Scientist: What surface does this 92-residue minibinder cover on its target, a CHAT domain-containing protein from Micromonospora radicis?

The target is MAGVDVDFVLLARLLKGTDHPPTLLVLNACDSYEGAETLLDVVPVVVAMVDEISDAAAKAFVIKFYAAIASGQSLASALAQGQAASEFLTGEGNTPEVLTQPGLRSEDVLLVTAPPS

The starting binder is SLSEKAFAEAFNIFEDEIKRLNLEKYSLGILMIILYRDKEKGVYYVIFTNLYKIDGKLYALEATFIIDVKTNKILKIEVKFRDITKEVFGNQ

Structure prediction before any mutation:
């Protein structure tokens, strides 16, 4: 099933209007460079699965990505594990695009500071 | 194509559900948005997922919006709040 485009400027407005915009947004949509910059003004980290990948590859990525994040690993480590899982399971070489605000390093982003007990 | 009005309506319903369930304080700050079209059924799927940590467990609030391609009206809303700890960690 092919993806559906969403306007990143609209998404930025919606997220900005919430009490607690996310730190990390994961989505399977694309937009222009200008739309992506607008979204990054609101959300420090965006992971975009913009290439045409299978549902299986996307699910494999997300499961390993979430496990790493919830275990207290950095965004960089979680992305590497998610990418490896999708590539290993399906053979798809596509890498999700990672977009960050200027000056933010993915190895410094910790969404969970302690492992789940 | 999926209209901005339909997308915004779905997002606002999802945000209202978060407030109704008083989940904001447990949020991990992680939002996932999955969008696709089913040509055979003539619908869009718009799926919002937020992650929460409550008492050492990982939860997902997942809201699925089924939207008619021709009219862009929301046909169905499915909301699930699930403990996903085993699903995420049990397969490592």
């Amino acid at each position: 099933m092919a993806g559906v485009d969403v306007d990143f400027v609209l998404l930025a407005r919606l997220l900005k209007g919430t009490d607690h915009p996310p730190t990390l947004l994961v989505l399977n949509a694309c937009d222009s460079y200008e739309g992506a910059e607008t979204l990054l003004d609101v959300v420090p980290v965006v992971v975009a699965m913009v290439d045409e990948i299978s549902d299986a590859a996307a699910k494999a990525f997300v499961i390993k990505f979430y496990a790493a994040i919830a275990s207290g690993q950095s965004l960089a480590s979680a992305l590497a594990q998610g990418q490896a899982a999708s590539e290993f399971l399906t053979g798809e070489g596509n890498t999700p695009e990672v977009l960050t605000q200027p000056g933010l390093r993915s190895e410094d982003v910790l969404l969970v500071t302690a492992p789940p007990s | 194509s999926l209209s901005e009005k339909a997308f915004a309506e779905a997002f606002n319903i999802f945000e209202d559900e978060i407030k109704r369930l008083n989940l904001e304080k447990y949020s991990l700050g992680i939002l996932m948005i999955i969008l696709y079209r089913d040509k055979e059924k003539g619908v869009y799927y718009v799926i919002f997922t937020n992650l929460y940590k409550i008492d050492g467990k990982l939860y997902a609030l997942e809201a699925t919006f089924i939207i008619d391609v021709k009219t862009n009206k929301i046909l169905k809303i499915e909301v699930k709040f699930r403990d996903i700890t085993k699903e995420v960690f049990g397969n490592q």

Colleague: It covers a largely hydrophobic strand edge, target Leu24 to Leu27, and the flanking helices. The binder's first strand pairs with that edge, its first helix lies against target Leu10, Leu11 and Leu14, and its second meets Tyr66, Ala67 and Ala70. All structures and binding effects here are computed, not measured.

Scientist: Binder Leu35, in the first strand, touches target Val6 and Ala29. What does L35F do?

Colleague: It is predicted to be neutral, so the starting design remains the current lead. Phe35 contacts target Val4 and Val6, with a backbone hydrogen bond to Asn28, while binder Arg37 loses its backbone bond to target Ala2. These changes may cancel out.

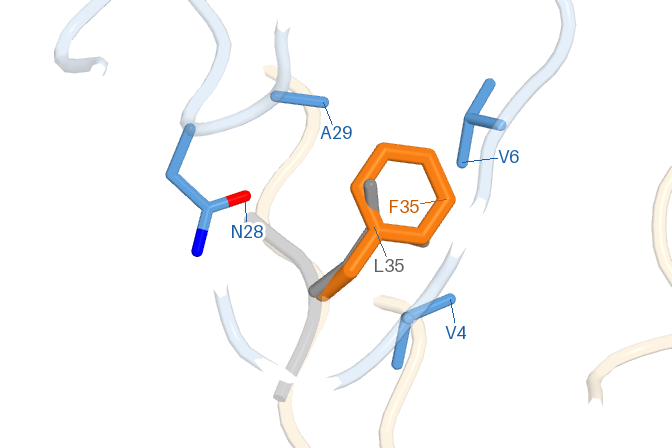
L35F near target Val4, Val6, Asn28 and Ala29, with the old side chain gray, the new one orange and target residues blue. Throughout, dashed lines are the polar contacts of just the one model drawn; some don't hold up in repeat predictions, and the text doesn't count them.

Scientist: Binder Leu58, in the third strand, rests on target Ala70. How does L58F fare?

Colleague: It underperforms in silico. The binder shifts, Phe58 finds no stable contact, and the second helix loses contacts with target Tyr66 and Ala67. The ring may fit poorly in leucine's space.

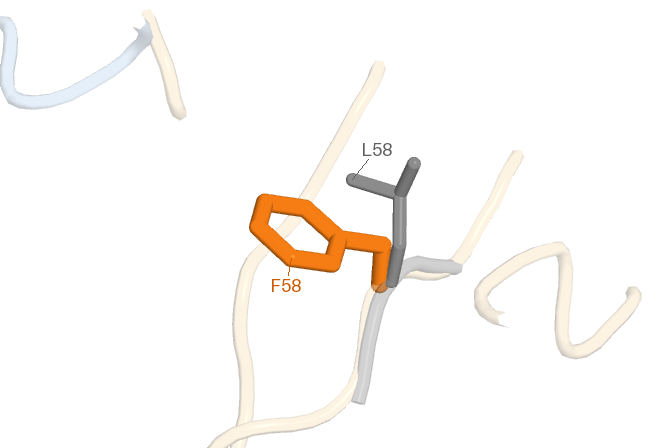
L58F, with the old binder overlaid on the new pose.

Scientist: And L58M, at that same contact with Ala70?

Colleague: That is a large predicted loss. The binder moves, Met58 has no steady partner, and contacts with target Ala2, Ala67 and Leu111 are lost. Hydrophobicity alone seems insufficient here.

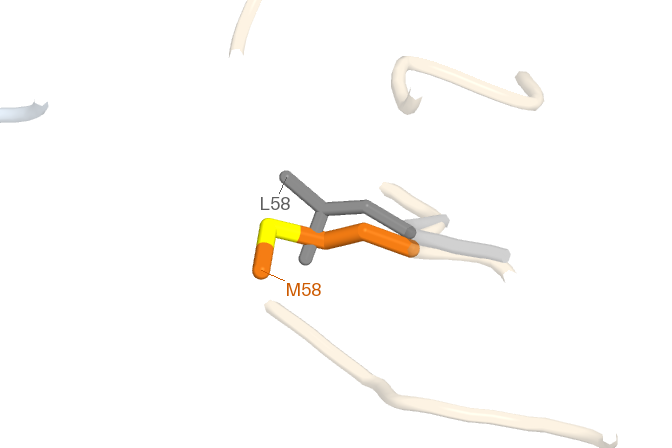
L58M, with the old binder overlaid on the new pose.

Scientist: Binder Glu87, in the second helix, only grazes target Ile63. What about E87F?

Colleague: It is predicted to be deleterious. The pose shifts, and Phe87 lies against target Leu14 and Gly17. The ring may favor a competing placement.

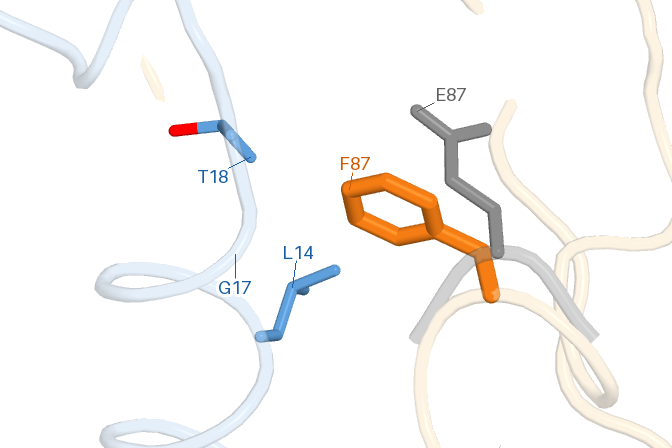
E87F near target Leu14, Gly17 and Thr18, with the old binder overlaid on the new pose.

Scientist: What if L58Q replaces the leucine on target Ala70?

Colleague: The variant underperforms badly in silico. Gln58 makes no lasting contact, and the shifted binder loses packing against target Leu111 and Ala67. With aromatic, flexible and polar replacements all disfavored, leucine's shape probably matters.

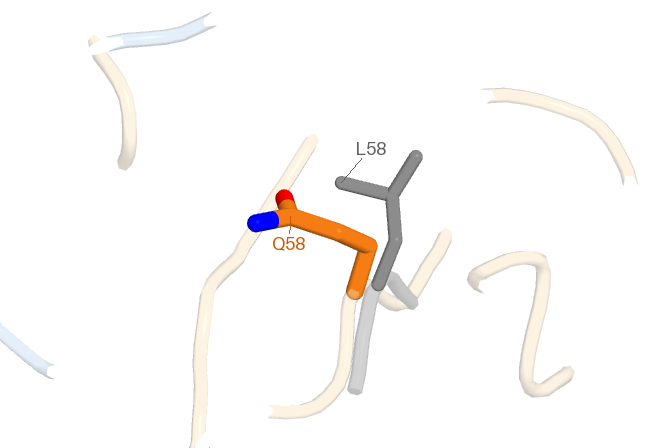
L58Q, with the old binder overlaid on the new pose.

Scientist: Binder Lys53, in the second strand, scarcely reaches target Val112. What comes of K53L?

Colleague: It is predicted to be beneficial and becomes the current lead. Leu53 nestles against target Val112 and Pro116, nonpolar loop residues that likely suit leucine better than a charged lysine.

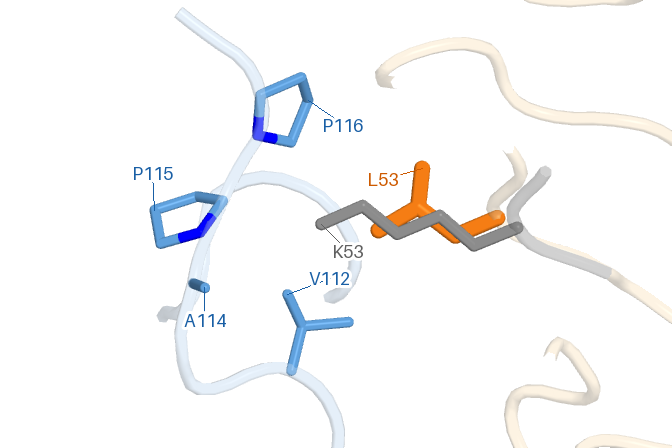
K53L near target Val112, Ala114, Pro115 and Pro116.

Scientist: Binder loop residue Glu24 touches target His20. Binder Gly29 makes backbone hydrogen bonds to target Thr23 and Leu24, as Arg37 does to Ala2. How do E24N, G29Y and R37L do together?

Colleague: They are predicted to be severely damaging. The binder docks differently: Asn24 has no steady contact, Tyr29 brushes target Leu27, and the Leu37 backbone bonds to target Thr113. Replacing glycine with a bulky residue may disrupt strand pairing, but no mutation can be blamed individually.

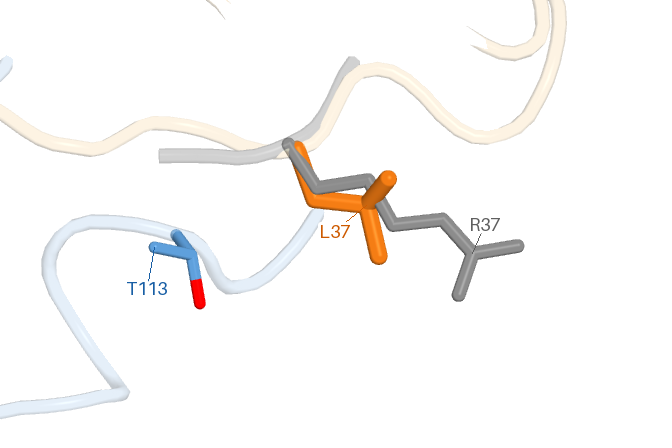
R37L near target Thr113, with the old binder overlaid on the new pose.

Scientist: And R37E alone, where the first strand bonds to target Ala2?

Colleague: It gives a predicted loss. The binder shifts and Glu37 has no stable contact. Since the original bond uses the backbone, the contacts don't explain the side-chain preference.

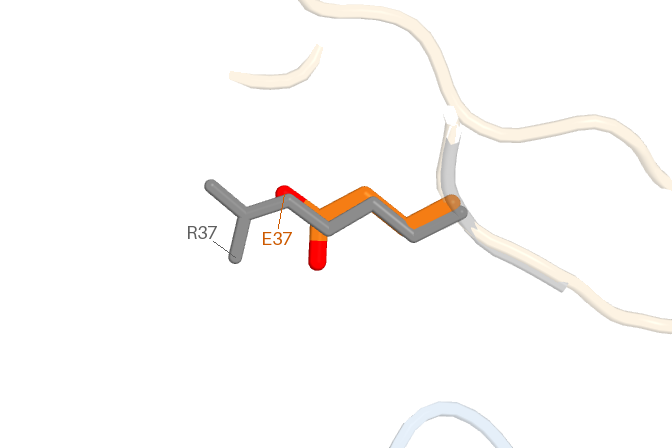
R37E, with the old binder overlaid on the new pose.

Scientist: In the binder's first helix, Phe7 touches target Leu10, Leu11 and Leu14, Phe11 touches Leu14, Leu15 and Thr18, and Glu15 touches Thr18. What about F7Y, F11I and E15D?

Colleague: The combination underperforms in silico. Tyr7 loses target Leu11, Ile11 keeps only Leu14, and Asp15 hardly reaches Thr18. Binder Leu2 also leaves target Val4. The thinner packing probably outweighs a new salt bridge from binder Glu4 to target Arg13.

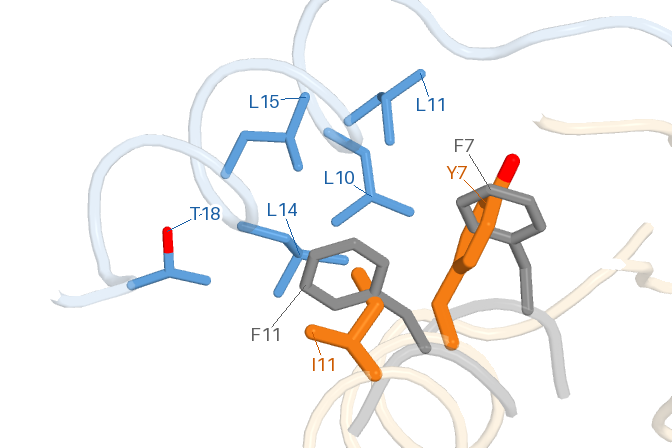
F7Y and F11I near target Leu10, Leu11, Leu14, Leu15 and Thr18.

Scientist: Binder Leu35 contacts target Val6 and Ala29, and its backbone bonds to Asn28. How about L35I?

Colleague: It is predicted to be tolerated, leaving the current lead unchanged. Ile35 keeps the bond and trades target Val6 for Val4, apparently an even exchange.

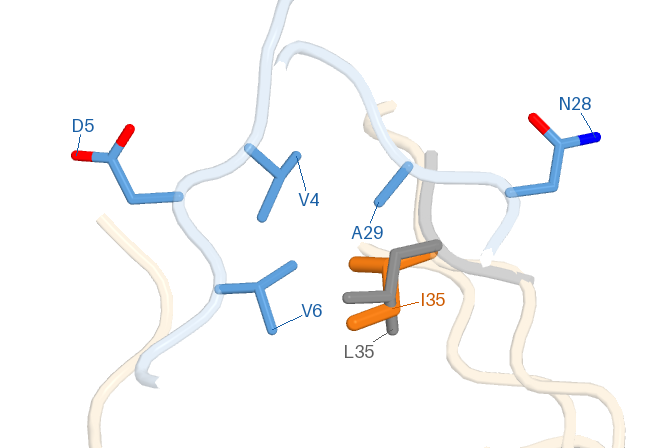
L35I near target Val4, Asp5, Val6, Asn28 and Ala29.

Scientist: Binder Met32, in the first strand, lies against target Val26 and Val62. What does M32Q do?

Colleague: It outperforms the current lead in silico and is carried forward with K53L. Gln32 keeps target Val26 and hydrogen-bonds to Tyr66, which binder Ile30 now touches too. An amide likely suits the tyrosine's hydroxyl better than methionine does.

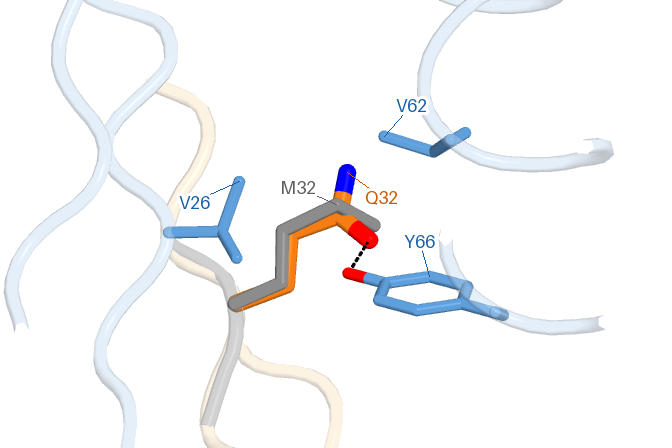
M32Q near target Val26, Val62 and Tyr66.

Scientist: Binder Glu4, in the first helix, touches target Leu10 near the like-charged Asp7. Gln32 has those Val26 and Tyr66 contacts, and Leu35 now meets target Val4, Val6 and Ala29 while bonding to Asn28. What about E4K, Q32E and L35P?

Colleague: Together they are predicted to be advantageous, and all join the current lead. Lys4 forms a salt bridge with target Asp7, and Glu32 hydrogen-bonds to target Asn28 and Tyr66. Pro35 keeps the packing but, lacking an amide hydrogen, loses the backbone bond. Turning repulsion into attraction plausibly helps, though no variant separates the contributions.

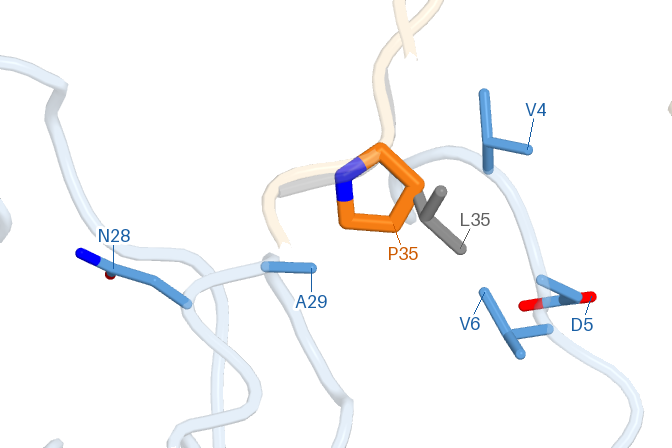
L35P near target Val4, Asp5, Val6, Asn28 and Ala29.

Scientist: Binder Glu87 still just brushes target Ile63. How does E87F behave in this background?

Colleague: Here it is predicted to be neutral and is not kept. Phe87 settles on target Ile63 while binder Ile30 loses target Tyr66, perhaps offsetting it. The mutation's effect seems to depend on the surrounding design.

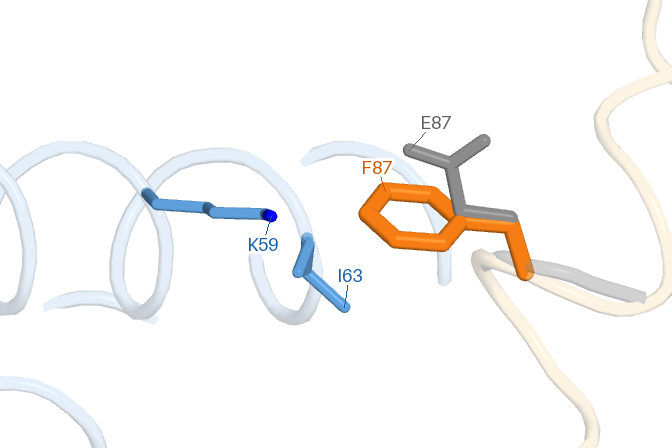
E87F near target Lys59 and Ile63.

Scientist: And E24Q, where the binder's loop meets target His20?

Colleague: It performs comparably in silico, so the current lead stands. Gln24 keeps that contact, suggesting the charge is dispensable.

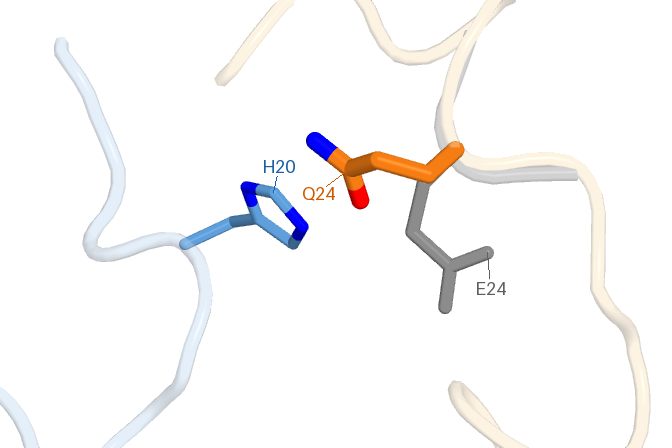
E24Q near target His20.

Scientist: Binder Glu15 touches target Thr18, second-strand Leu51 touches Tyr66, and second-helix Phe89 covers Ala67 and Ala70. What follows from E15Y, L51A and F89I?

Colleague: A predicted loss. Tyr15 and Ala51 keep their partners, but Ile89 misses target Ala70, and binder Glu32 parts from target Tyr66. Despite new contacts with target Leu11, Phe65 and Ile69, the smaller side chains may support this face less well. Individual effects remain unresolved.

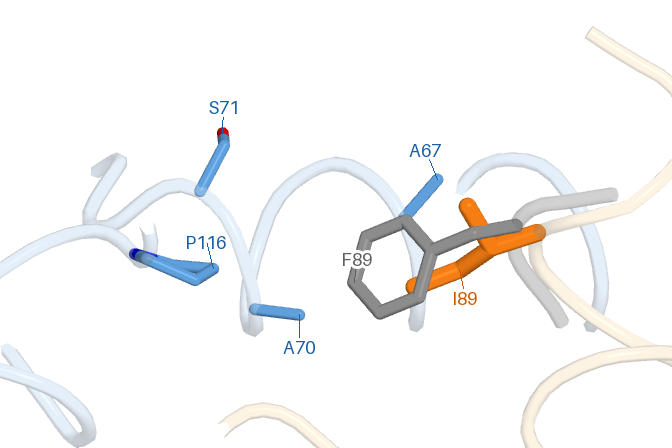
F89I near target Ala67, Ala70, Ser71 and Pro116.

Scientist: Binder Leu31, in the first strand, contacts target Pro22 and Leu25 and pairs with the backbone of Leu24 and Val26. What about L31I?

Colleague: It is predicted to be tolerated but is not adopted. Ile31 preserves all those interactions, which may matter more than the contacts lost elsewhere with target Tyr66 and Pro116.

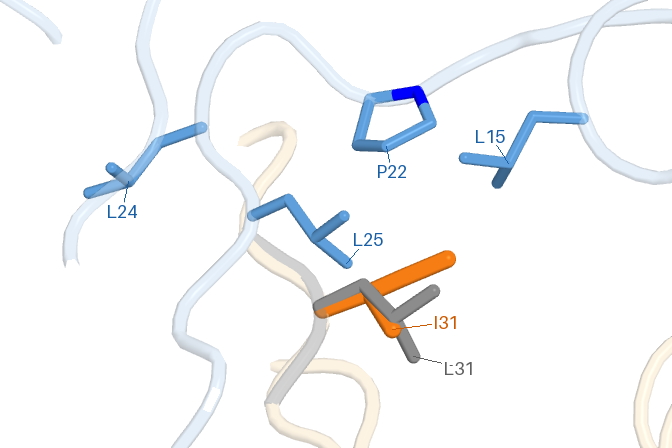
L31I near target Leu15, Pro22, Leu24 and Leu25.

Scientist: Which design is best overall?

Colleague: The one carrying E4K, M32E, L35P and K53L. It far outperforms the start in silico, with a confidently predicted interface.

Its sequence is SLSKKAFAEAFNIFEDEIKRLNLEKYSLGILEIIPYRDKEKGVYYVIFTNLYLIDGKLYALEATFIIDVKTNKILKIEVKFRDITKEVFGNQ

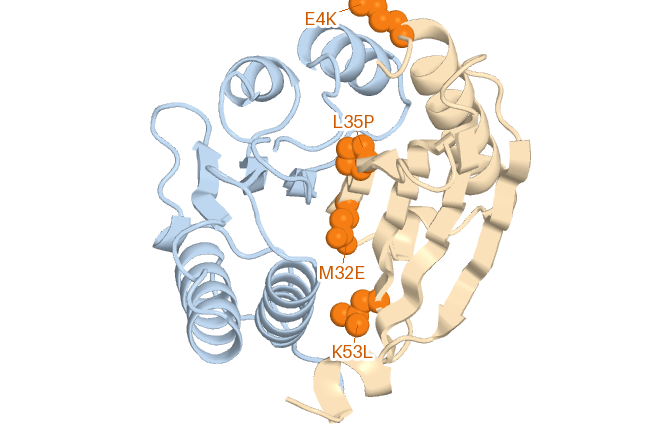
The final complex, with the target pale blue, the binder pale orange and side chains that differ from the start as orange spheres.

Scientist: So what does this target want from a binder?

Colleague: The predictions favor backbone pairing through binder Gly29, Leu31 and Ile33, flanked by hydrophobic packing: Phe7 and Phe11 on the target's leucine-rich helix, Leu51, Leu58 and Phe89 around target Tyr66 to Ala70, and Leu53 on target Val112 and Pro116. They favor a hydrogen-bonding side chain at binder position 32 for target Tyr66 and, less certainly, a positive one at 4 opposite target Asp7. Binder position 35 accepts several nonpolar shapes. The predictions disfavor replacing Leu58 or putting glutamate at 37. Judging only from combined mutations, they also discourage bulk at 29 and smaller side chains at 11, 51 and 89.